The starting design was a helical minibinder of 90 residues, set against the HTH-type transcriptional repressor YtrA from Bacillota.

Target sequence: MLFSISPRNPVPLYQQIVEQIRAKILAGELPPGSQLPSIRELAKELTTSMITTKRAYLELEKEGLLITRPGLGTFVAGVRPEMVASLKQARVKEHLQAAIQEARRVGMQDQELRALLEELLEWGGEPPG

Starting binder sequence: SPLSPEAVRRFMEILRELLPLAPRMELLELFDLLNRLVEEETGMPPDTFYRRLEDQDPEMAEIMASEDSDDAAALAGMMRRMVAAWERRQ

The predicted pose of the binder on its target:
């Protein structure tokens, strides 16, 4: 399982873990029933504390994306389609809100922002090379 | 670098102070408060503190590694077990 975790990133380490696991689940890279590493294994892999990893797993359990079976481990939960759609929308909305804030901070007009979004959608989200 | 006995004591005092509040707090709220207090009282990033504690204290590491499912009650349970283990050794 590949993660891009950095203590130098201003986002707290536990949140970086949460966001990346959630993204993998929503993208289908971690299908329902998949077993995640133990807290100890993941903390060692990421060079983080076990309590940081535990915080991430508990947050994902609270969201309904993981389930812990005592003595057996932590697994990707079965997620209903309407819940997946809602989680995808919430994540995308968060990024769009950040982009809107930055656009307004630099003085970009709403019409210009809309045009930029349409252009990016045409490219499939890849920047022009 | 190992944690000083003073840093560990301050951490246990934080846990002891938070335990009565935990039943009235949401999970994320309790974690955020714990992390803020750890940084304020020890002067180090919380993840750094927790990693050093885990490295130097196998019993604390085992408590932290527990994978009980849950919410704020599970975190409070972990905190209670850590304080009890530390006090038993004093």
């Amino acid at each position: 399982m590949l993660f891009s975790i950095s203590p130098r990133n201003p986002v707290p380490l536990y949140q970086q873990i949460v966001e990346q696991i959630r993204a993998k689940i929503l993208a289908g890279e971690l299908p329902p029933g998949s077993q995640l590493p133990s807290i100890r294994e993941l903390a060692k892999e990421l060079t983080t504390s076990m309590i940081t990893t535990k915080r991430a797993y508990l947050e994902l359990e609270k969201e309904g994306l993981l389930i812990t079976r005592p003595g057996l481990g932590t697994f990707v939960a079965g997620v209903r389609p309407e819940m997946v759609a809602s989680l995808k929308q919430a994540r995308v909305k968060e990024h769009l809100q950040a982009a809107i804030q930055e656009a307004r901070r630099v003085g970009m007009q709403d019409q210009e922002l809309r045009a930029l979004l349409e252009e990016l959608l045409e490219w499939g989200g890849e920047p022009p090379g | 670098s190992p944690l000083s006995p003073e840093a560990v004591r301050r951490f246990m005092e934080i846990l002891r102070e938070l335990l009565p509040l935990a039943p009235r707090m949401e999970l994320l709220e309790l974690f955020d408060l714990l992390n803020r207090l750890v940084e304020e009282e020890t002067g180090m990033p919380p993840d750094t503190f927790y990693r050093r504690l885990e490295d130097q204290d196998p019993e604390m590491a085992e408590i932290m590694a527990s994978e009980d499912s849950d919410d704020a009650a599970a975190l409070a349970g972990m905190m209670r077990r850590m304080v009890a283990a530390w006090e038993r050794r004093q």

On the binder's second helix, Leu27, Leu28 and Phe31 covered a target patch made of Arg55, Leu58 and Glu59, flanked by salt bridges from binder Glu26 and Asp32 to target Lys62 and Arg55. The third helix hydrogen-bonded to the target's Ser49 to Thr52 stretch through Asp47 and Glu54. The fourth helix and the following loop reached target Ile39, Arg40, Met50 and Lys54, while Met78, on the binder's fifth helix, rested on target Ile51 and Lys54.

All structures and binding changes described here were computed rather than measured. Mutations always refer to the binder.

## Mutant 1: F31W/A65G/E67D

The combination F31W/A65G/E67D was predicted to be harmless but no improvement, so the starting design stayed. The larger Trp31 kept the phenylalanine's contacts with target Arg55 and Leu58 and extended to Ile51 and Lys54. Gly65, lacking alanine's methyl group, only grazed target Met50, and the shorter Asp67 let go of target Ser38 and Ile39. Gains and losses may have cancelled, or each change may have mattered little.

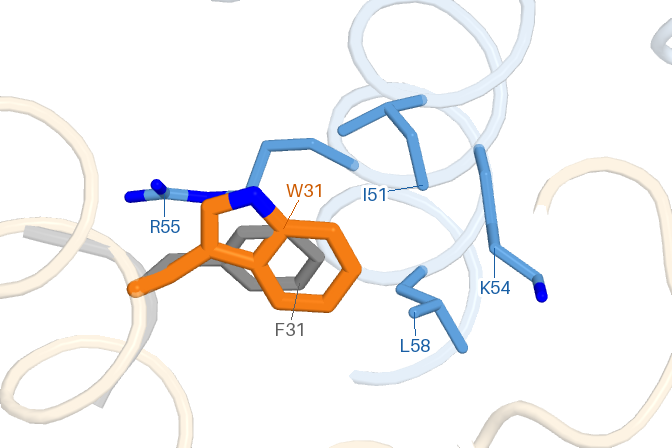
F31W beside target Ile51, Lys54, Arg55 and Leu58, with the old side chain gray, the new one orange and target residues blue. The close-ups each come from a single predicted structure, whose polar contacts are dashed; the text follows the consensus of the predictions, so the two can differ.

## Mutant 2: E62D

E62D, in the fourth helix, was predicted to stabilize the complex and became the best design so far. Both acids formed a salt bridge with target Arg40. With aspartate, binder Ala65 also packed against that arginine, and the backbone of binder Met64 hydrogen-bonded to target Lys54. The shorter side chain may have drawn the helix closer while preserving the charge pair.

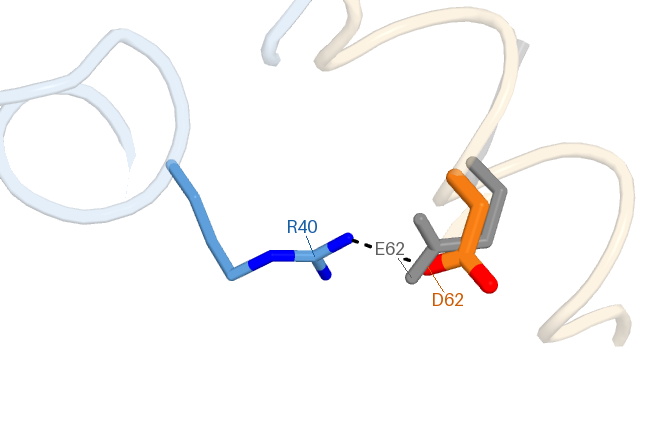
E62D beside target Arg40.

## Mutant 3: A65W

A65W was predicted to weaken binding severely and was discarded. Ala65, on the fourth helix, had nestled against target Arg40 and Met50. The tryptophan mutant could not be placed reliably on the target, so its contacts were unknown. A bulky indole probably did not fit a space that had accommodated alanine or glycine.

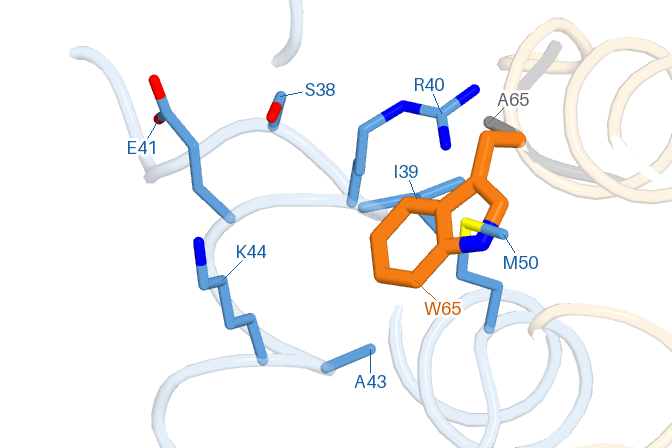
A65W laid onto the earlier design's pose, among target residues including Ile39, Arg40, Ala43 and Met50.

## Mutant 4: D70Y

The loop mutation D70Y was predicted to be harmful and was not kept. Asp70 had sat close to the like-charged target Glu61, whereas tyrosine lay against target Lys54, Leu58 and Thr68. Locally that looked attractive, but the salt bridge from binder Glu26 to target Lys62 disappeared. Mutant 1 had lost the same bridge without a net penalty, so the contacts did not fully explain the result.

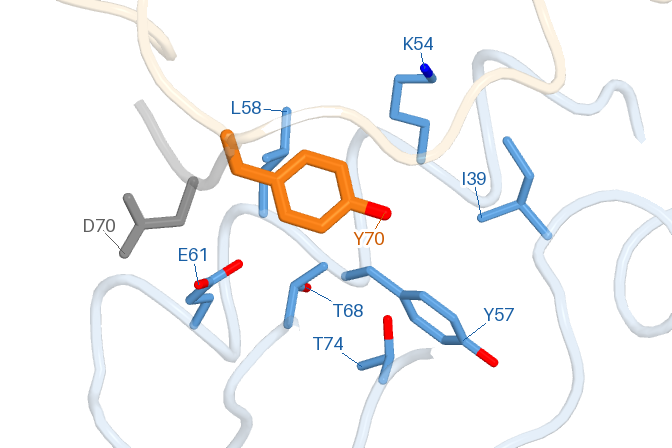
D70Y with target Lys54, Leu58, Glu61, Thr68 and their neighbors.

## Mutant 5: D47E/D68E/D71G

Together, D47E/D68E/D71G were predicted to strengthen binding, and all were carried forward alongside E62D. On the third helix, Glu47 kept the aspartate's packing on target Leu13, Thr48 and Ser49 and its hydrogen bonds to Ser49 and Thr52, though not the one to Thr48. In the loop, Glu68 brushed target Lys54 and nearby residues, and Gly71 remained at the fringe of target Leu58.

Elsewhere, binder Arg51 reached target Thr47, binder Glu67 bonded to the backbone of target Thr74, and binder Asp70 no longer sat near target Glu61. This mutant alone could not show which mutation mattered.

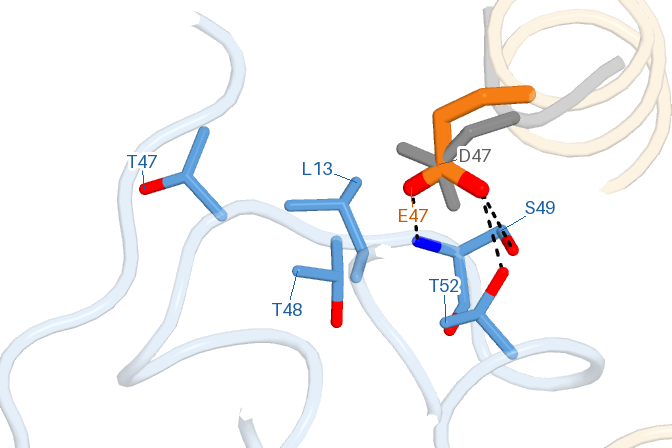
D47E with target Leu13, Thr47, Thr48, Ser49 and Thr52.

## Mutant 6: E68K

Reversing a loop charge with E68K was predicted to destabilize the complex, so glutamate stayed. Glu68 had lightly touched target Lys54, Leu58, Glu61 and Thr68, while lysine found no lasting partner. Repulsion from target Lys54 was a plausible cause, since charges interact even without close packing.

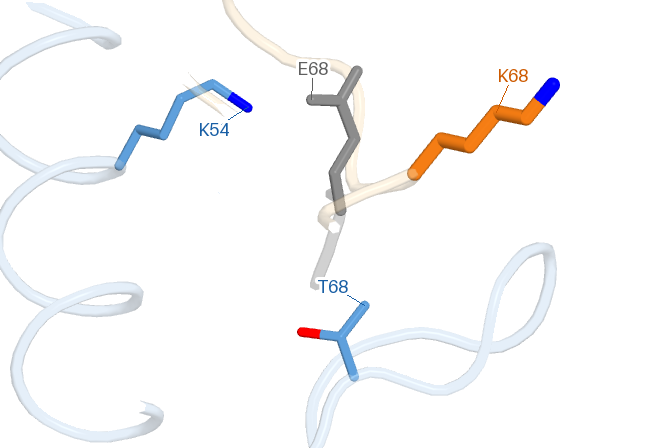
E68K near target Lys54 and Thr68.

## Mutant 7: M78L

M78L was predicted to leave binding about the same and was not adopted. Leucine covered target Ile51 and Lys54 from the fifth helix, as methionine had. Either hydrophobic side chain apparently suited the isoleucine and the nonpolar stem of the lysine.

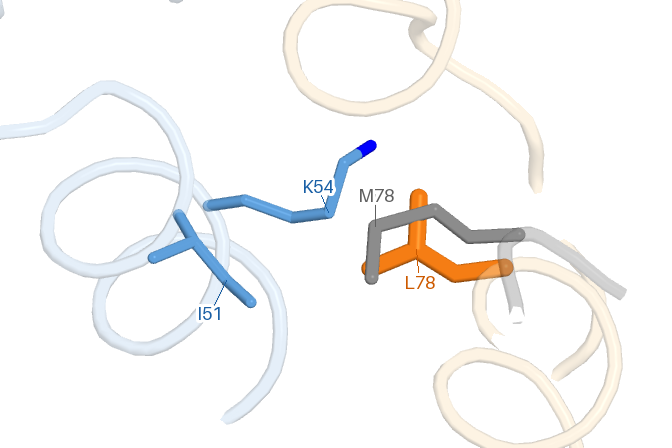
M78L against target Ile51 and Lys54.

## Mutant 8: E68D

Restoring the original loop residue with E68D was predicted to be harmless, and the best design so far kept Glu68. Aspartate retained only a glancing contact with target Thr68. Taken with the lysine result, this suggested that charge mattered more than reach here, and that D68E had contributed little to mutant 5.

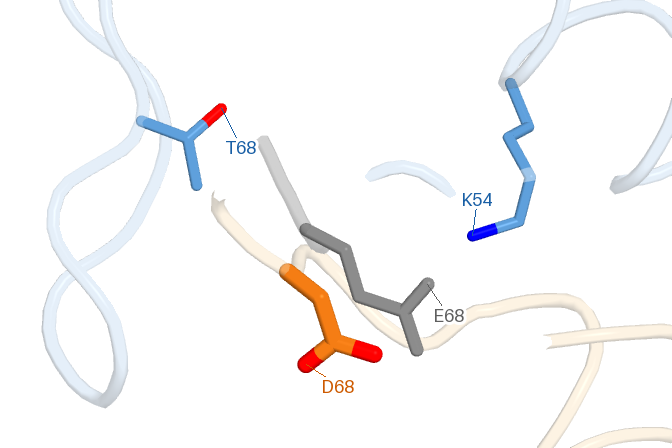
E68D near target Lys54 and Thr68.

## Mutant 9: S69P

S69P made no appreciable difference to predicted stability and was set aside. Serine had skimmed target Glu61 and Thr68, whereas the proline ring settled against target Thr68 and Pro70. The backbone of binder Asp70 also gained a hydrogen bond to target Glu61. The loop seemed to tolerate a more rigid residue without profiting from the added contacts.

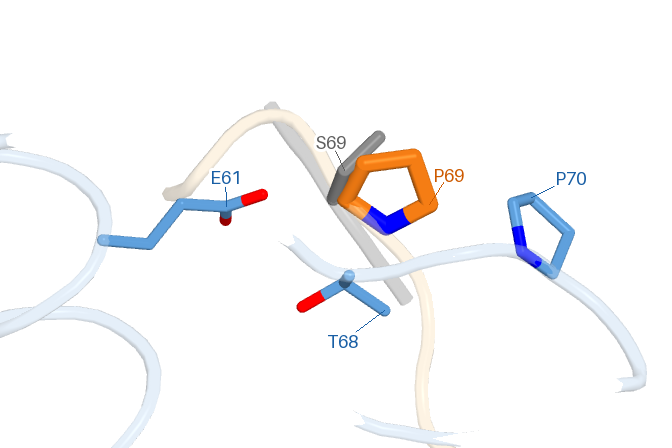
S69P with target Glu61, Thr68 and Pro70.

## Mutant 10: Y50F

Y50F, on the third helix, was predicted to be neutral, and tyrosine was retained. Both rings leaned on target Ile51. Because phenylalanine lacks only the hydroxyl, that group appeared dispensable.

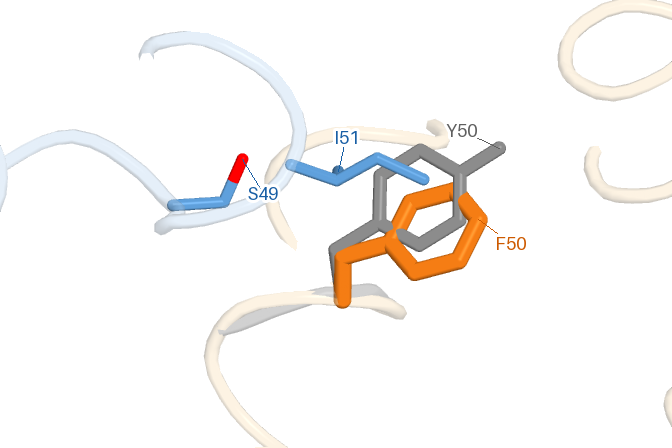
Y50F beside target Ser49 and Ile51.

## Mutant 11: E47D

The reversion E47D was predicted to weaken binding, so Glu47 remained. Both acids touched target Leu13, Thr48 and Ser49 and hydrogen-bonded to Ser49 and Thr52, leaving no obvious explanation in their contacts. Glutamate's extra methylene may have allowed better geometry for the same bonds. By undoing just this part of mutant 5, the comparison supported D47E as a contributor to that gain.

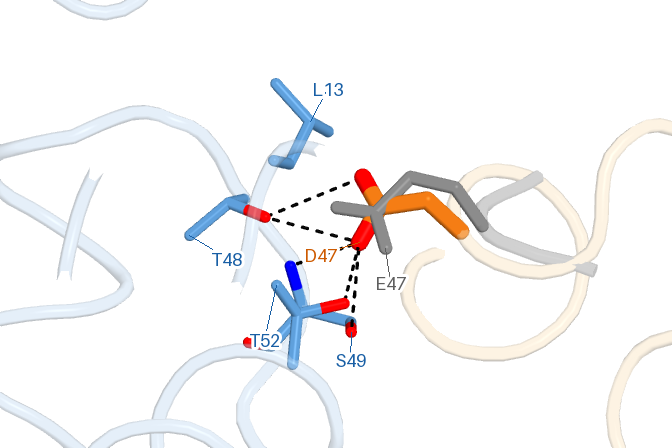
E47D with target Leu13, Thr48, Ser49 and Thr52.

## Mutant 12: L28S

L28S was predicted to be helpful and joined the best design so far. On the second helix, Leu28 had pressed against target Tyr14 and Glu59. Serine gave up that packing for a hydrogen bond to target Glu59, which binder Leu27 now also touched. Farther away, binder Ser69 bonded to target Glu61 and binder Ala74 met target Leu58. A small hydroxyl-bearing residue was probably a better neighbor for a carboxylate than a branched hydrocarbon.

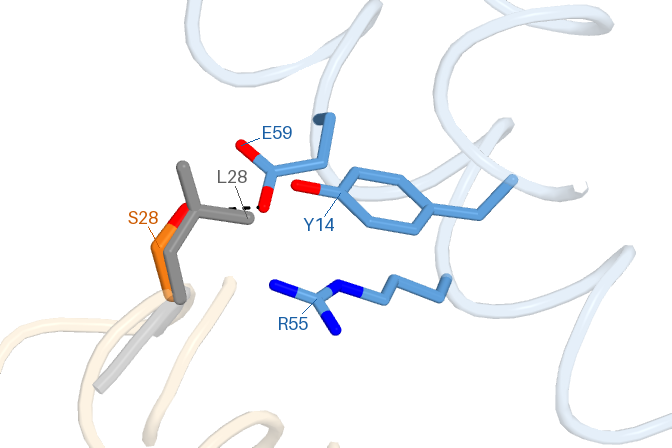
L28S with target Tyr14, Arg55 and Glu59.

## Mutant 13: F31Q/N35D/R51H

The triple mutant F31Q/N35D/R51H was predicted to destabilize the complex and was dropped. Gln31 still met target Ile51 and Arg55 but lost the phenylalanine's hydrophobic contact with Leu58. Asp35, like asparagine, hardly reached target Arg55. Binder His51 kept a hydrogen bond to the backbone of target Thr47 and added one to Ser49, but lost the arginine's packing on Thr47. Removing the aromatic ring at position 31 was a plausible cause, although no mutant tested it alone.

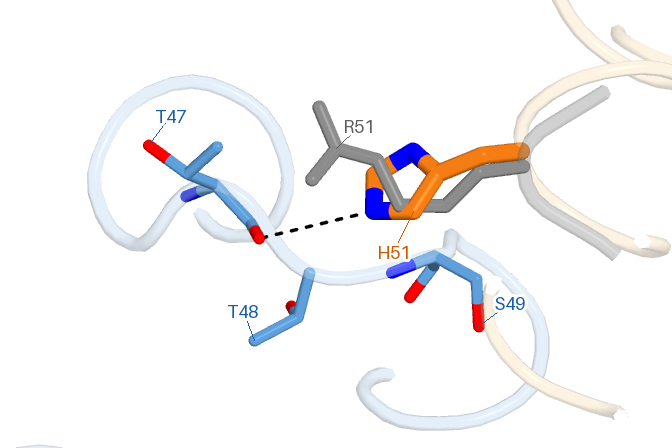
R51H beside target Thr47, Thr48 and Ser49.

## Mutant 14: E67D

On its own, E67D was predicted to be harmless, and it was not carried forward. From the loop, Glu67 had contacted target Ser38 and Ile39 and hydrogen-bonded to Ile39 and Thr74. Aspartate exchanged all of this for packing against target Gly73. The glutamate's network apparently contributed less than its appearance suggested.

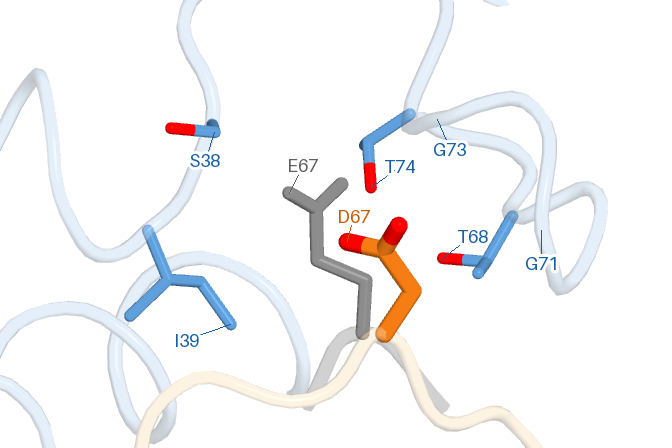
E67D among target residues including Ser38, Ile39, Gly73 and Thr74.

## Mutant 15: Y50F

With Ser28 now present, Y50F again left predicted binding essentially unchanged, and tyrosine stayed. Either ring rested on target Ile51, and no other contacts shifted, reinforcing the inference that the hydroxyl added little.

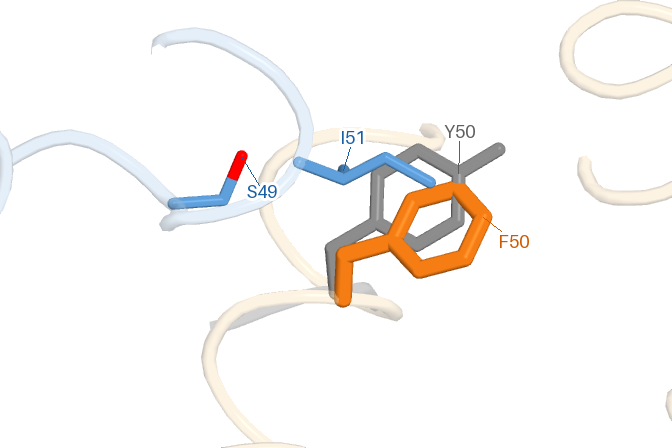
Y50F with target Ser49 and Ile51.

## Mutant 16: S69N

S69N was predicted neither to strengthen nor to weaken binding, so serine was kept. Asparagine traded the serine's hydrogen bond to target Glu61 for packing on target Thr68 and a bond to its backbone. As with proline, this loop position seemed able to change partners at little cost.

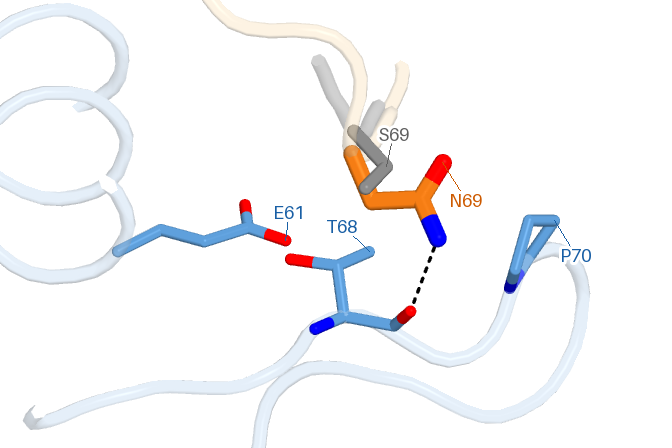
S69N with target Glu61, Thr68 and Pro70.

## The resulting design and what the target favored

The best design overall was mutant 12, carrying L28S/D47E/E62D/D68E/D71G. It was predicted to bind far more strongly than the starting design, and its interface was modelled with confidence.

Final binder sequence: SPLSPEAVRRFMEILRELLPLAPRMELSELFDLLNRLVEEETGMPPETFYRRLEDQDPEMADIMASEESDGAAALAGMMRRMVAAWERRQ

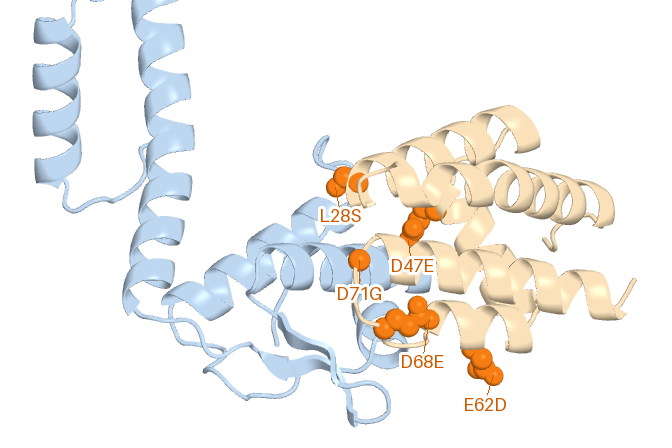
The whole final complex, with the target pale blue, the binder pale orange and side chains that differ from the start shown as orange spheres.

The predictions favored a binder with nonpolar side chains over target Ile51 and Leu58, surrounded by polar groups of suitable length. Binder Leu27, Phe31, Tyr50 and Met78 supplied much of that cover, with phenylalanine serving equally at 50 and leucine at 78. The clearest preferences were for glutamate at binder position 47, facing target Ser49 and Thr52; aspartate at 62, paired with target Arg40; and serine at 28, bonded to target Glu59. Binder Glu26, Asp32, Glu54 and Ser66 also made polar contacts, but were never varied.

Binder position 65 appeared to need a small residue, and position 68 suited either acid, with Glu68 forming a salt bridge to target Lys54 in the final model. Loop positions 67 and 69 accepted the substitutions tried. The predictions argued against tryptophan at 65, lysine at 68 and tyrosine at 70, and, less certainly, against replacing the aromatic ring at 31 with a polar side chain.